# Fitting a minibinder to a dehydrogenase surface

The surface this binder covers lies near the target's C-terminus, where a helix, nearby loops and short stretches of strand present a mix of hydrophobic, polar and charged groups. The target is an NAD(P)-dependent dehydrogenase of the short-chain alcohol dehydrogenase family, from Bacteroidota.

Target sequence: MNFKNKIVLITGANSGIGNALAEKLIAEKYYVIGTSRNGKIENIKSKNLFVVALDVTNQKSIENANKLIRNKFNGIDILVNNAGIGPDLDKTEPDLESLRATFETNVFGLVNFTETVLDLVNQNGKILNISSIMATLNRTAKIDSTAYRMSKAALNMYTKTLSARLKDRNIDVNSIHPGWVNTKLSTKGAPLSTEFSANGIFKLIETEMKTGTFWNAELQEEMLW

Starting design, a 63-residue minibinder: GKRPMTKKEYKEQYLPETQAATVAAVKGNYGPLYALASKFNPHEQVLLMDVVREVRAELRAAE

This is the structural model for those sequences.
Amino acid sequence: MNFKNKIVLITGANSGIGNALAEKLIAEKYYVIGTSRNGKIENIKSKNLFVVALDVTNQKSIENANKLIRNKFNGIDILVNNAGIGPDLDKTEPDLESLRATFETNVFGLVNFTETVLDLVNQNGKILNISSIMATLNRTAKIDSTAYRMSKAALNMYTKTLSARLKDRNIDVNSIHPGWVNTKLSTKGAPLSTEFSANGIFKLIETEMKTGTFWNAELQEEMLW
Amino acid sequence: GKRPMTKKEYKEQYLPETQAATVAAVKGNYGPLYALASKFNPHEQVLLMDVVREVRAELRAAE
Repeated sequence: MNFKNKIVLITGANSGIGNALAEKLIAEKYYVIGTSRNGKIENIKSKNLFVVALDVTNQKSIENANKLIRNKFNGIDILVNNAGIGPDLDKTEPDLESLRATFETNVFGLVNFTETVLDLVNQNGKILNISSIMATLNRTAKIDSTAYRMSKAALNMYTKTLSARLKDRNIDVNSIHPGWVNTKLSTKGAPLSTEFSANGIFKLIETEMKTGTFWNAELQEEMLW
Repeated sequence: GKRPMTKKEYKEQYLPETQAATVAAVKGNYGPLYALASKFNPHEQVLLMDVVREVRAELRAAE
């Protein structure tokens, strides 16, 4: 099926990479369901955008978002799990508060929301989990951002296990490194624009990625874990 | 003016540097790629990505 007529659900679409991706996909004639914590995405005016309030850490918010989406849409073709936080980025020592908050959003909330809407994802659909090269185990260890790195490694494992579960529905599940992008949630010195990242993710959406793999939007190629 | 750079113009000015940065990144050294990207506005960074993809395809074809 041609993605130009497809529905994409993007969590955290009000800022950063998610916002740029929503804009890119609308320009490419996709229909976007965009989420934000307060239910507003004010910089995008389009008939091809439907905005939903969603806080992935809040069970009631997840239930309400699920009901609203199902009331308007019979299915979605692509789920982009982009919502995330990084309160310990660039810090060398994790603290328990940052660790708990990071996992609550990047792992528990992401998993809870994904599982709640999973049967809404159409057969032959895609799930993209916005992860990070910072999660890789095959590179020289870094001392910073421990909670963030741990959370994205956990997300990578969810990608693998979920991809195996969804083979019978032919739903591909992949983790995406979006690039070292200059957002409010970036480490110091991030050189890439959100437009660069959105362009890269869009191209990967249109790429036949083997399910259960990790991809680099910067280089447009598969990564090692 | 304000006319955005074309991919042809990008390549005329930056192809050797982009090729070198791509080779380094394939070997795990992203420093040159990030240094190059830091010079560019968002549109030019998209051109950089497009050319990186072309260079990668050429490298794979030469194997």

Every structure and every effect on binding described here is computed, not measured. Each design makes one substitution in the best design so far.

## Helix 2 and the target loop around Pro191

Problem: Binder Ser38 sits in helix 2, and its contacts are unknown because the model cannot reliably place the starting design on the target. What does Ser38 to Arg do?

Solution: It is predicted to strengthen binding and is carried forward. Arg38 hydrogen-bonds to the backbone of target Gly189 and rests against Pro191. Its long side chain probably spans a gap that serine cannot.

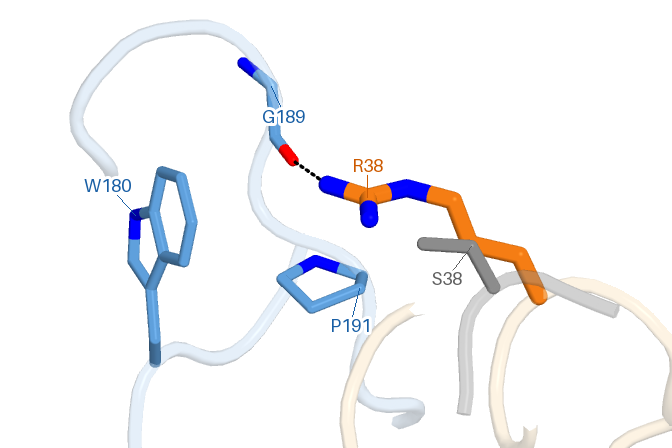
Ser38 to Arg, with the old side chain in gray, the new one in orange, and target Trp180, Gly189 and Pro191 in blue. Throughout, dashed lines are the polar contacts of just the one model drawn; the text follows the consensus of the predictions, so the two can differ.

Problem: Binder Tyr34 nestles among target Trp180, Pro191, Leu192 and Glu218, and hydrogen-bonds to that glutamate. How does Tyr34 to Trp fare?

Solution: It comes out behind in the prediction, so Tyr34 stays. The binder's placement becomes uncertain, perhaps because tryptophan is bulkier and lacks tyrosine's hydroxyl.

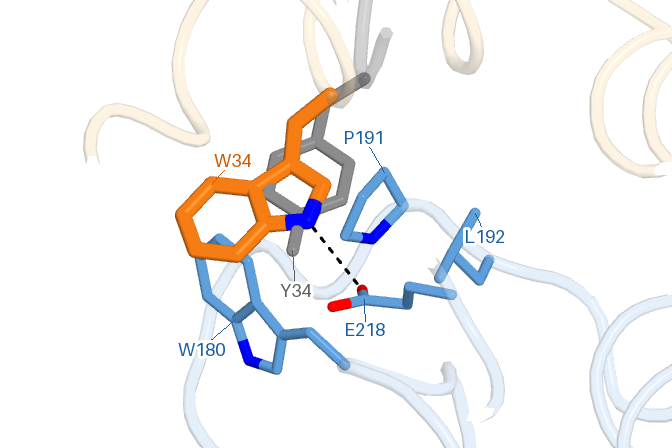
Tyr34 to Trp beside target Trp180, Pro191, Leu192 and Glu218.

## Along the face of helix 3

Problem: Binder Gln45 hydrogen-bonds to the target backbone at Pro191 and Ser193 and to the Ser193 side chain, while touching Leu192 and Phe196. What follows from Gln45 to Glu?

Solution: The design is far less likely to bind, by the model, and has no dependable position. Glutamate keeps the shape but cannot donate hydrogen bonds, and its charge probably sits poorly beside backbone carbonyls.

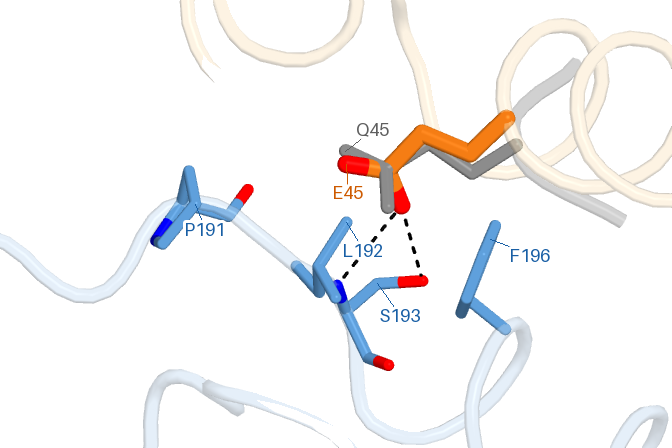
Gln45 to Glu beside target Pro191, Leu192, Ser193 and Phe196.

Problem: Farther along the helix, binder Arg56 forms a salt bridge with target Glu221. What happens with Arg56 to Phe?

Solution: Predicted binding weakens sharply, and the model no longer settles on an arrangement. A neutral ring cannot pair with a carboxylate, so the lost salt bridge is the likely cause.

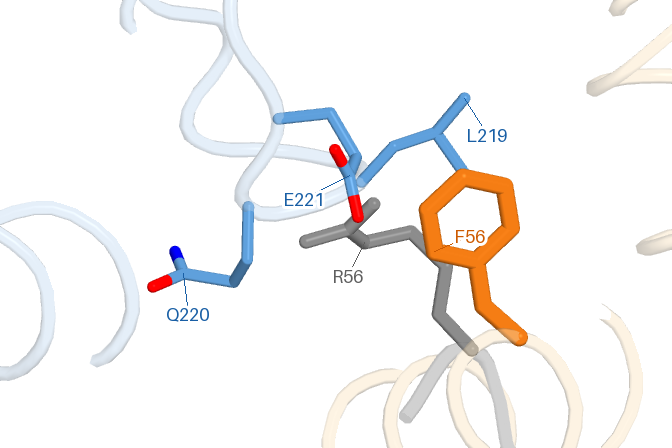
Arg56 to Phe near target Leu219, Gln220 and Glu221.

Problem: Binder Gln45 uses a neutral amide to bond with target Pro191 and Ser193. What does a positive charge do there, with Gln45 to Lys?

Solution: This design falls far behind in the prediction, with no trustworthy placement. Lysine donates hydrogen bonds, but it is longer and cannot accept them, which may spoil the match to the loop.

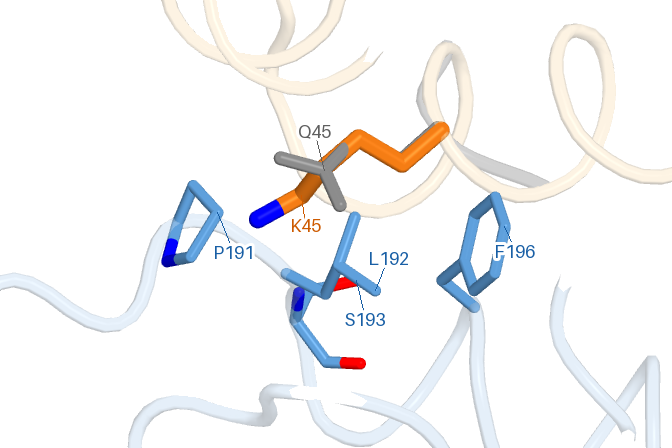
Gln45 to Lys, laid onto the earlier design's pose, with target Pro191, Leu192, Ser193 and Phe196.

Problem: Binder Gln45 also touches the target's hydrophobic Leu192 and Phe196. How does Gln45 to Trp compare?

Solution: It is predicted to weaken binding greatly, so Gln45 remains. The complex is poorly defined, and the rigid ring is plausibly too large for the space the amide fills.

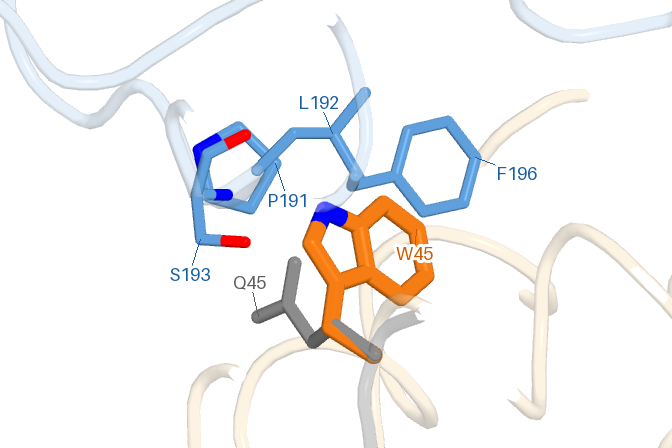
Gln45 to Trp, overlaid on the earlier design's pose, with target Pro191, Leu192, Ser193 and Phe196.

## Against the target helix

Problem: Binder Leu48, in helix 3, leans on target Phe196. What does Leu48 to Met change?

Solution: The two designs come out about level in the prediction, and Leu48 is retained. Methionine touches the same ring, suggesting that either hydrophobic side chain can serve.

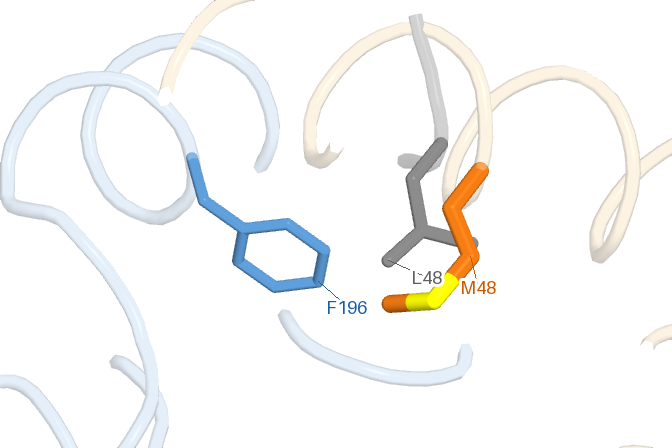
Leu48 to Met next to target Phe196.

Problem: Binder Met49 lies against target Phe196, Asn199, Gly200, Lys203 and Gln220. What is the effect of Met49 to Asn?

Solution: The design is far more likely to bind, by the model, and becomes the best design so far. Asn49 still touches Phe196 and now hydrogen-bonds to Asn199 and the backbone of target Gly200 and Ala217. Next door, binder Asp50 gains a salt bridge with Lys203. A short amide seems to satisfy polar groups that methionine only covers.

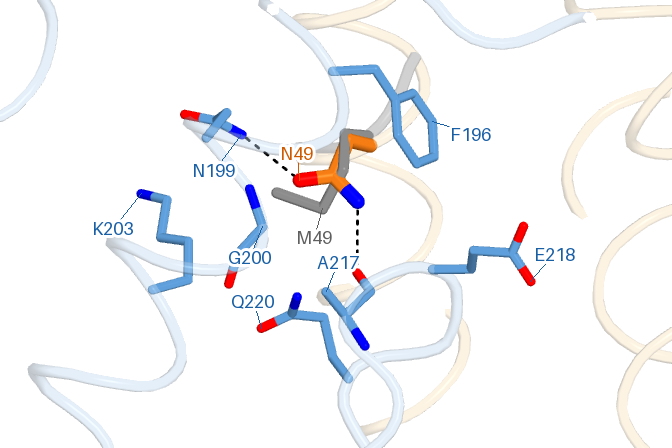
Met49 to Asn among target Phe196, Asn199, Gly200, Lys203 and Ala217.

Problem: Binder Arg53 touches target Lys203 and Gln220 and hydrogen-bonds to Thr207 and Gln220. Where does Arg53 to Ala land?

Solution: It comes out ahead in the prediction and is kept. Ala53 touches only Lys203. Binder Asn49 loses its bond to Ala217 but settles against Asn199, and binder Arg60 gains a salt bridge with target Glu221. Removing a bulky positive group beside Lys203 may let the helix seat better.

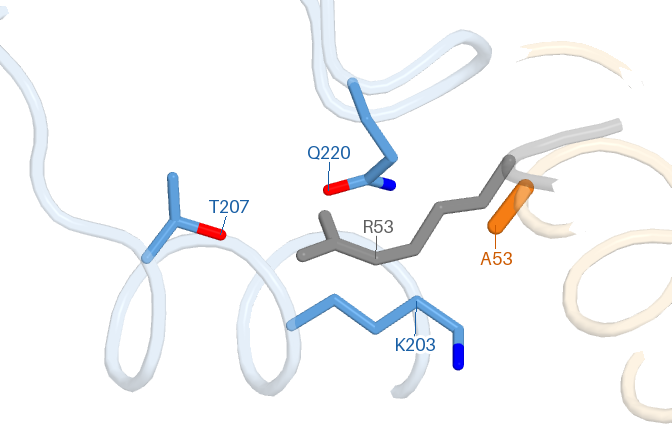
Arg53 to Ala near target Lys203, Thr207 and Gln220.

Problem: Binder Pro42, at the start of helix 3, contacts target Ser193 and Glu195. What about Pro42 to Lys?

Solution: Predicted binding strengthens, and Lys42 joins the best design so far. It touches only Glu195. Attraction between opposite charges may help, though no salt bridge appears and the contacts alone do not explain the gain.

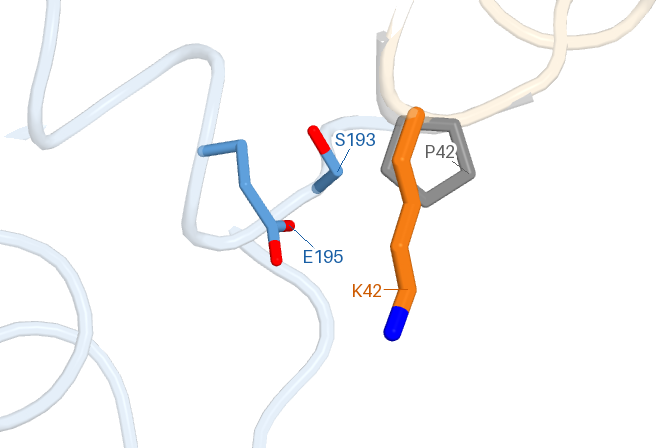
Pro42 to Lys beside target Ser193 and Glu195.

## Helix 2 and the binder loop before it

Problem: Binder Arg38 bonds to the backbone of target Gly189 and lies against Pro191. How does Arg38 to Phe perform?

Solution: It ranks far behind in the prediction. Phe38 makes no consistent contact with the target, binder Gln45 stops resting against Ser193, and binder Val52 loses touch with target Leu219. These distant losses suggest that the whole binder shifts.

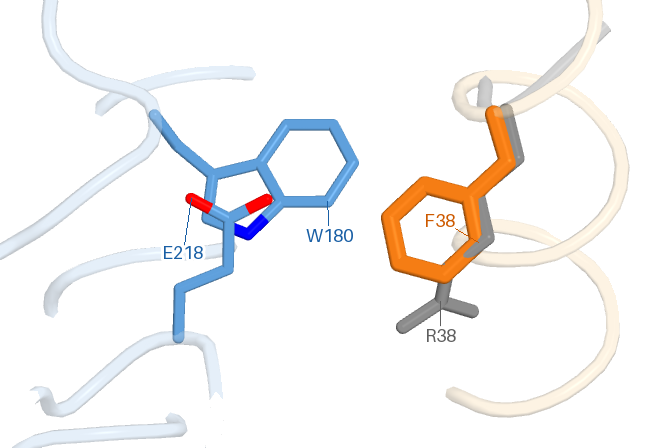
Arg38 to Phe, with the old binder laid onto the new pose, near target Trp180 and Glu218.

Problem: Binder Arg38 brings a positive charge to target Gly189 and Pro191. What comes of reversing it with Arg38 to Glu?

Solution: Binding is predicted to weaken, so Arg38 stays. Glu38 still touches Pro191 but loses the bond to Gly189. Taken with serine and phenylalanine, this points to a need for both reach and a hydrogen-bond donor.

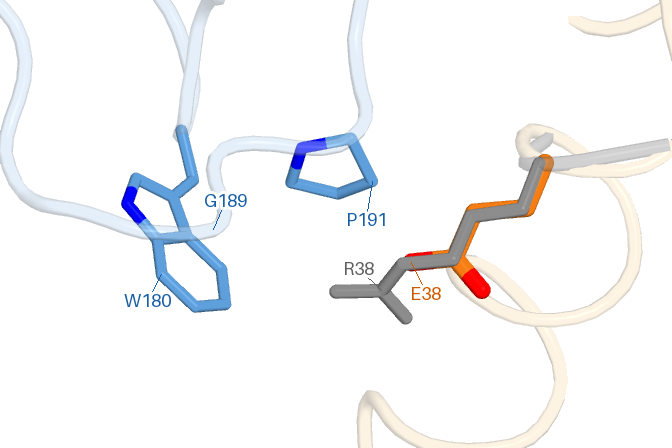
Arg38 to Glu beside target Trp180, Gly189 and Pro191.

Problem: Binder Asn29 sits in a loop and has no lasting contact with the target. What does Asn29 to Asp do?

Solution: Predicted binding is essentially unchanged, and Asn29 is kept. Aspartate does not engage the target either, which probably explains why its charge matters little.

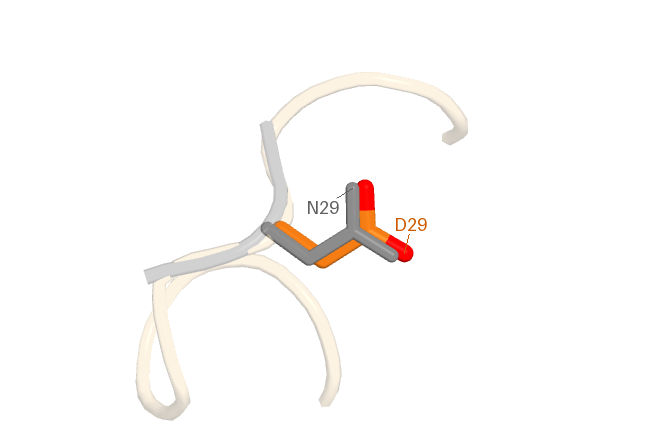
Asn29 to Asp, with no target residue close enough to be drawn.

## Polar side chains of helix 3

Problem: Binder Gln45 now touches target Leu192, Ser193 and Phe196, with its hydrogen bonds to Pro191 and Ser193 intact. How does Gln45 to Leu turn out?

Solution: The model finds it far less likely to bind and cannot place it with certainty. Leucine is similar in size but has no polar groups. With glutamate, lysine and tryptophan also far behind, the site appears to need a neutral amide that both donates and accepts hydrogen bonds.

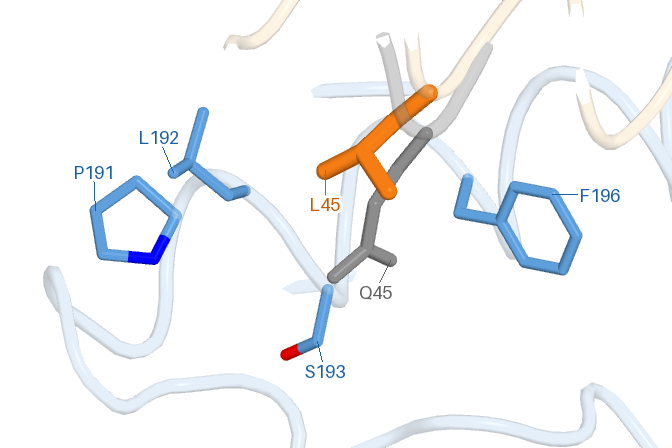
Gln45 to Leu beside target Pro191, Leu192, Ser193 and Phe196.

Problem: Binder Asp50 hydrogen-bonds to target Asn199 and forms a salt bridge with Lys203. What results from Asp50 to Leu?

Solution: It is predicted to weaken binding severely, and Asp50 stays. No reliable complex emerges, probably because leucine can replace neither polar interaction.

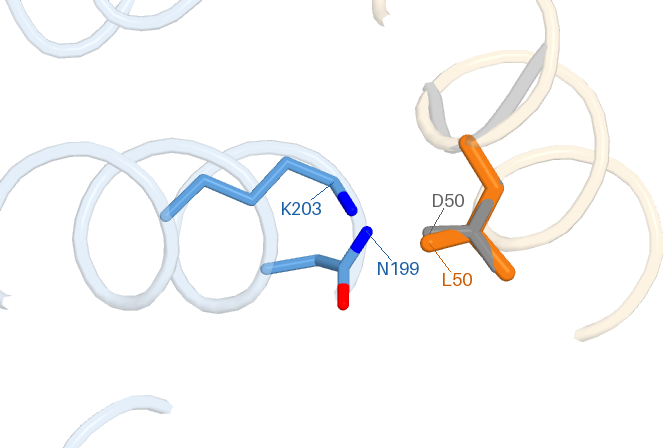
Asp50 to Leu, laid onto the earlier design's pose, with target Asn199 and Lys203.

## The whole interface

The best design overall combines Ser38 to Arg, Pro42 to Lys, Met49 to Asn and Arg53 to Ala. It comes out far ahead of the start in the prediction, and the model is confident of its interface.

Final sequence: GKRPMTKKEYKEQYLPETQAATVAAVKGNYGPLYALARKFNKHEQVLLNDVVAEVRAELRAAE

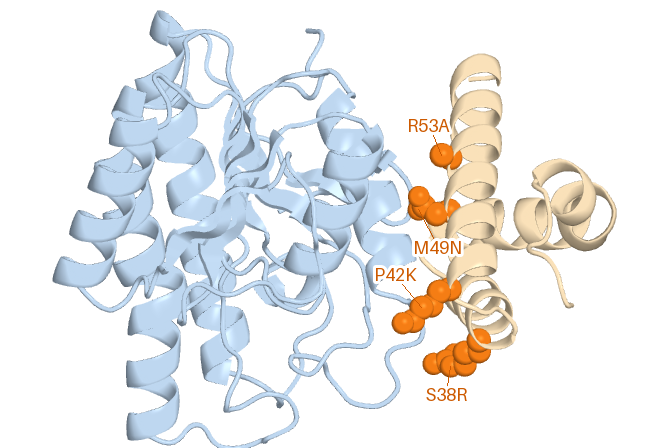
The final complex, with the target in pale blue, the binder in pale orange and the side chains that differ from the start as orange spheres.

The predictions favor a binder that matches this surface's polar groups closely. Binder Gln45 and Asn49 offer amides to the target's backbone and side chains, while Arg38 supplies a long donor for target Gly189. Charges pair up as well: binder Asp50 meets target Lys203, Arg56 and Arg60 meet target Glu221, and Lys42 lies beside target Glu195.

Hydrophobic contact is favored in particular places, with binder Tyr34 against target Trp180, Pro191 and Leu192, and leucine or methionine at position 48 against target Phe196. Binder Ala25, Tyr30 and Val52 cover target Leu219, though no substitution tests them. At position 53, small alanine is preferred to arginine.

The predictions argue against replacing the amide at position 45, enlarging Tyr34 to tryptophan, reversing the charge at 38, or trading the charged side chains at 38, 50 and 56 for hydrophobic ones.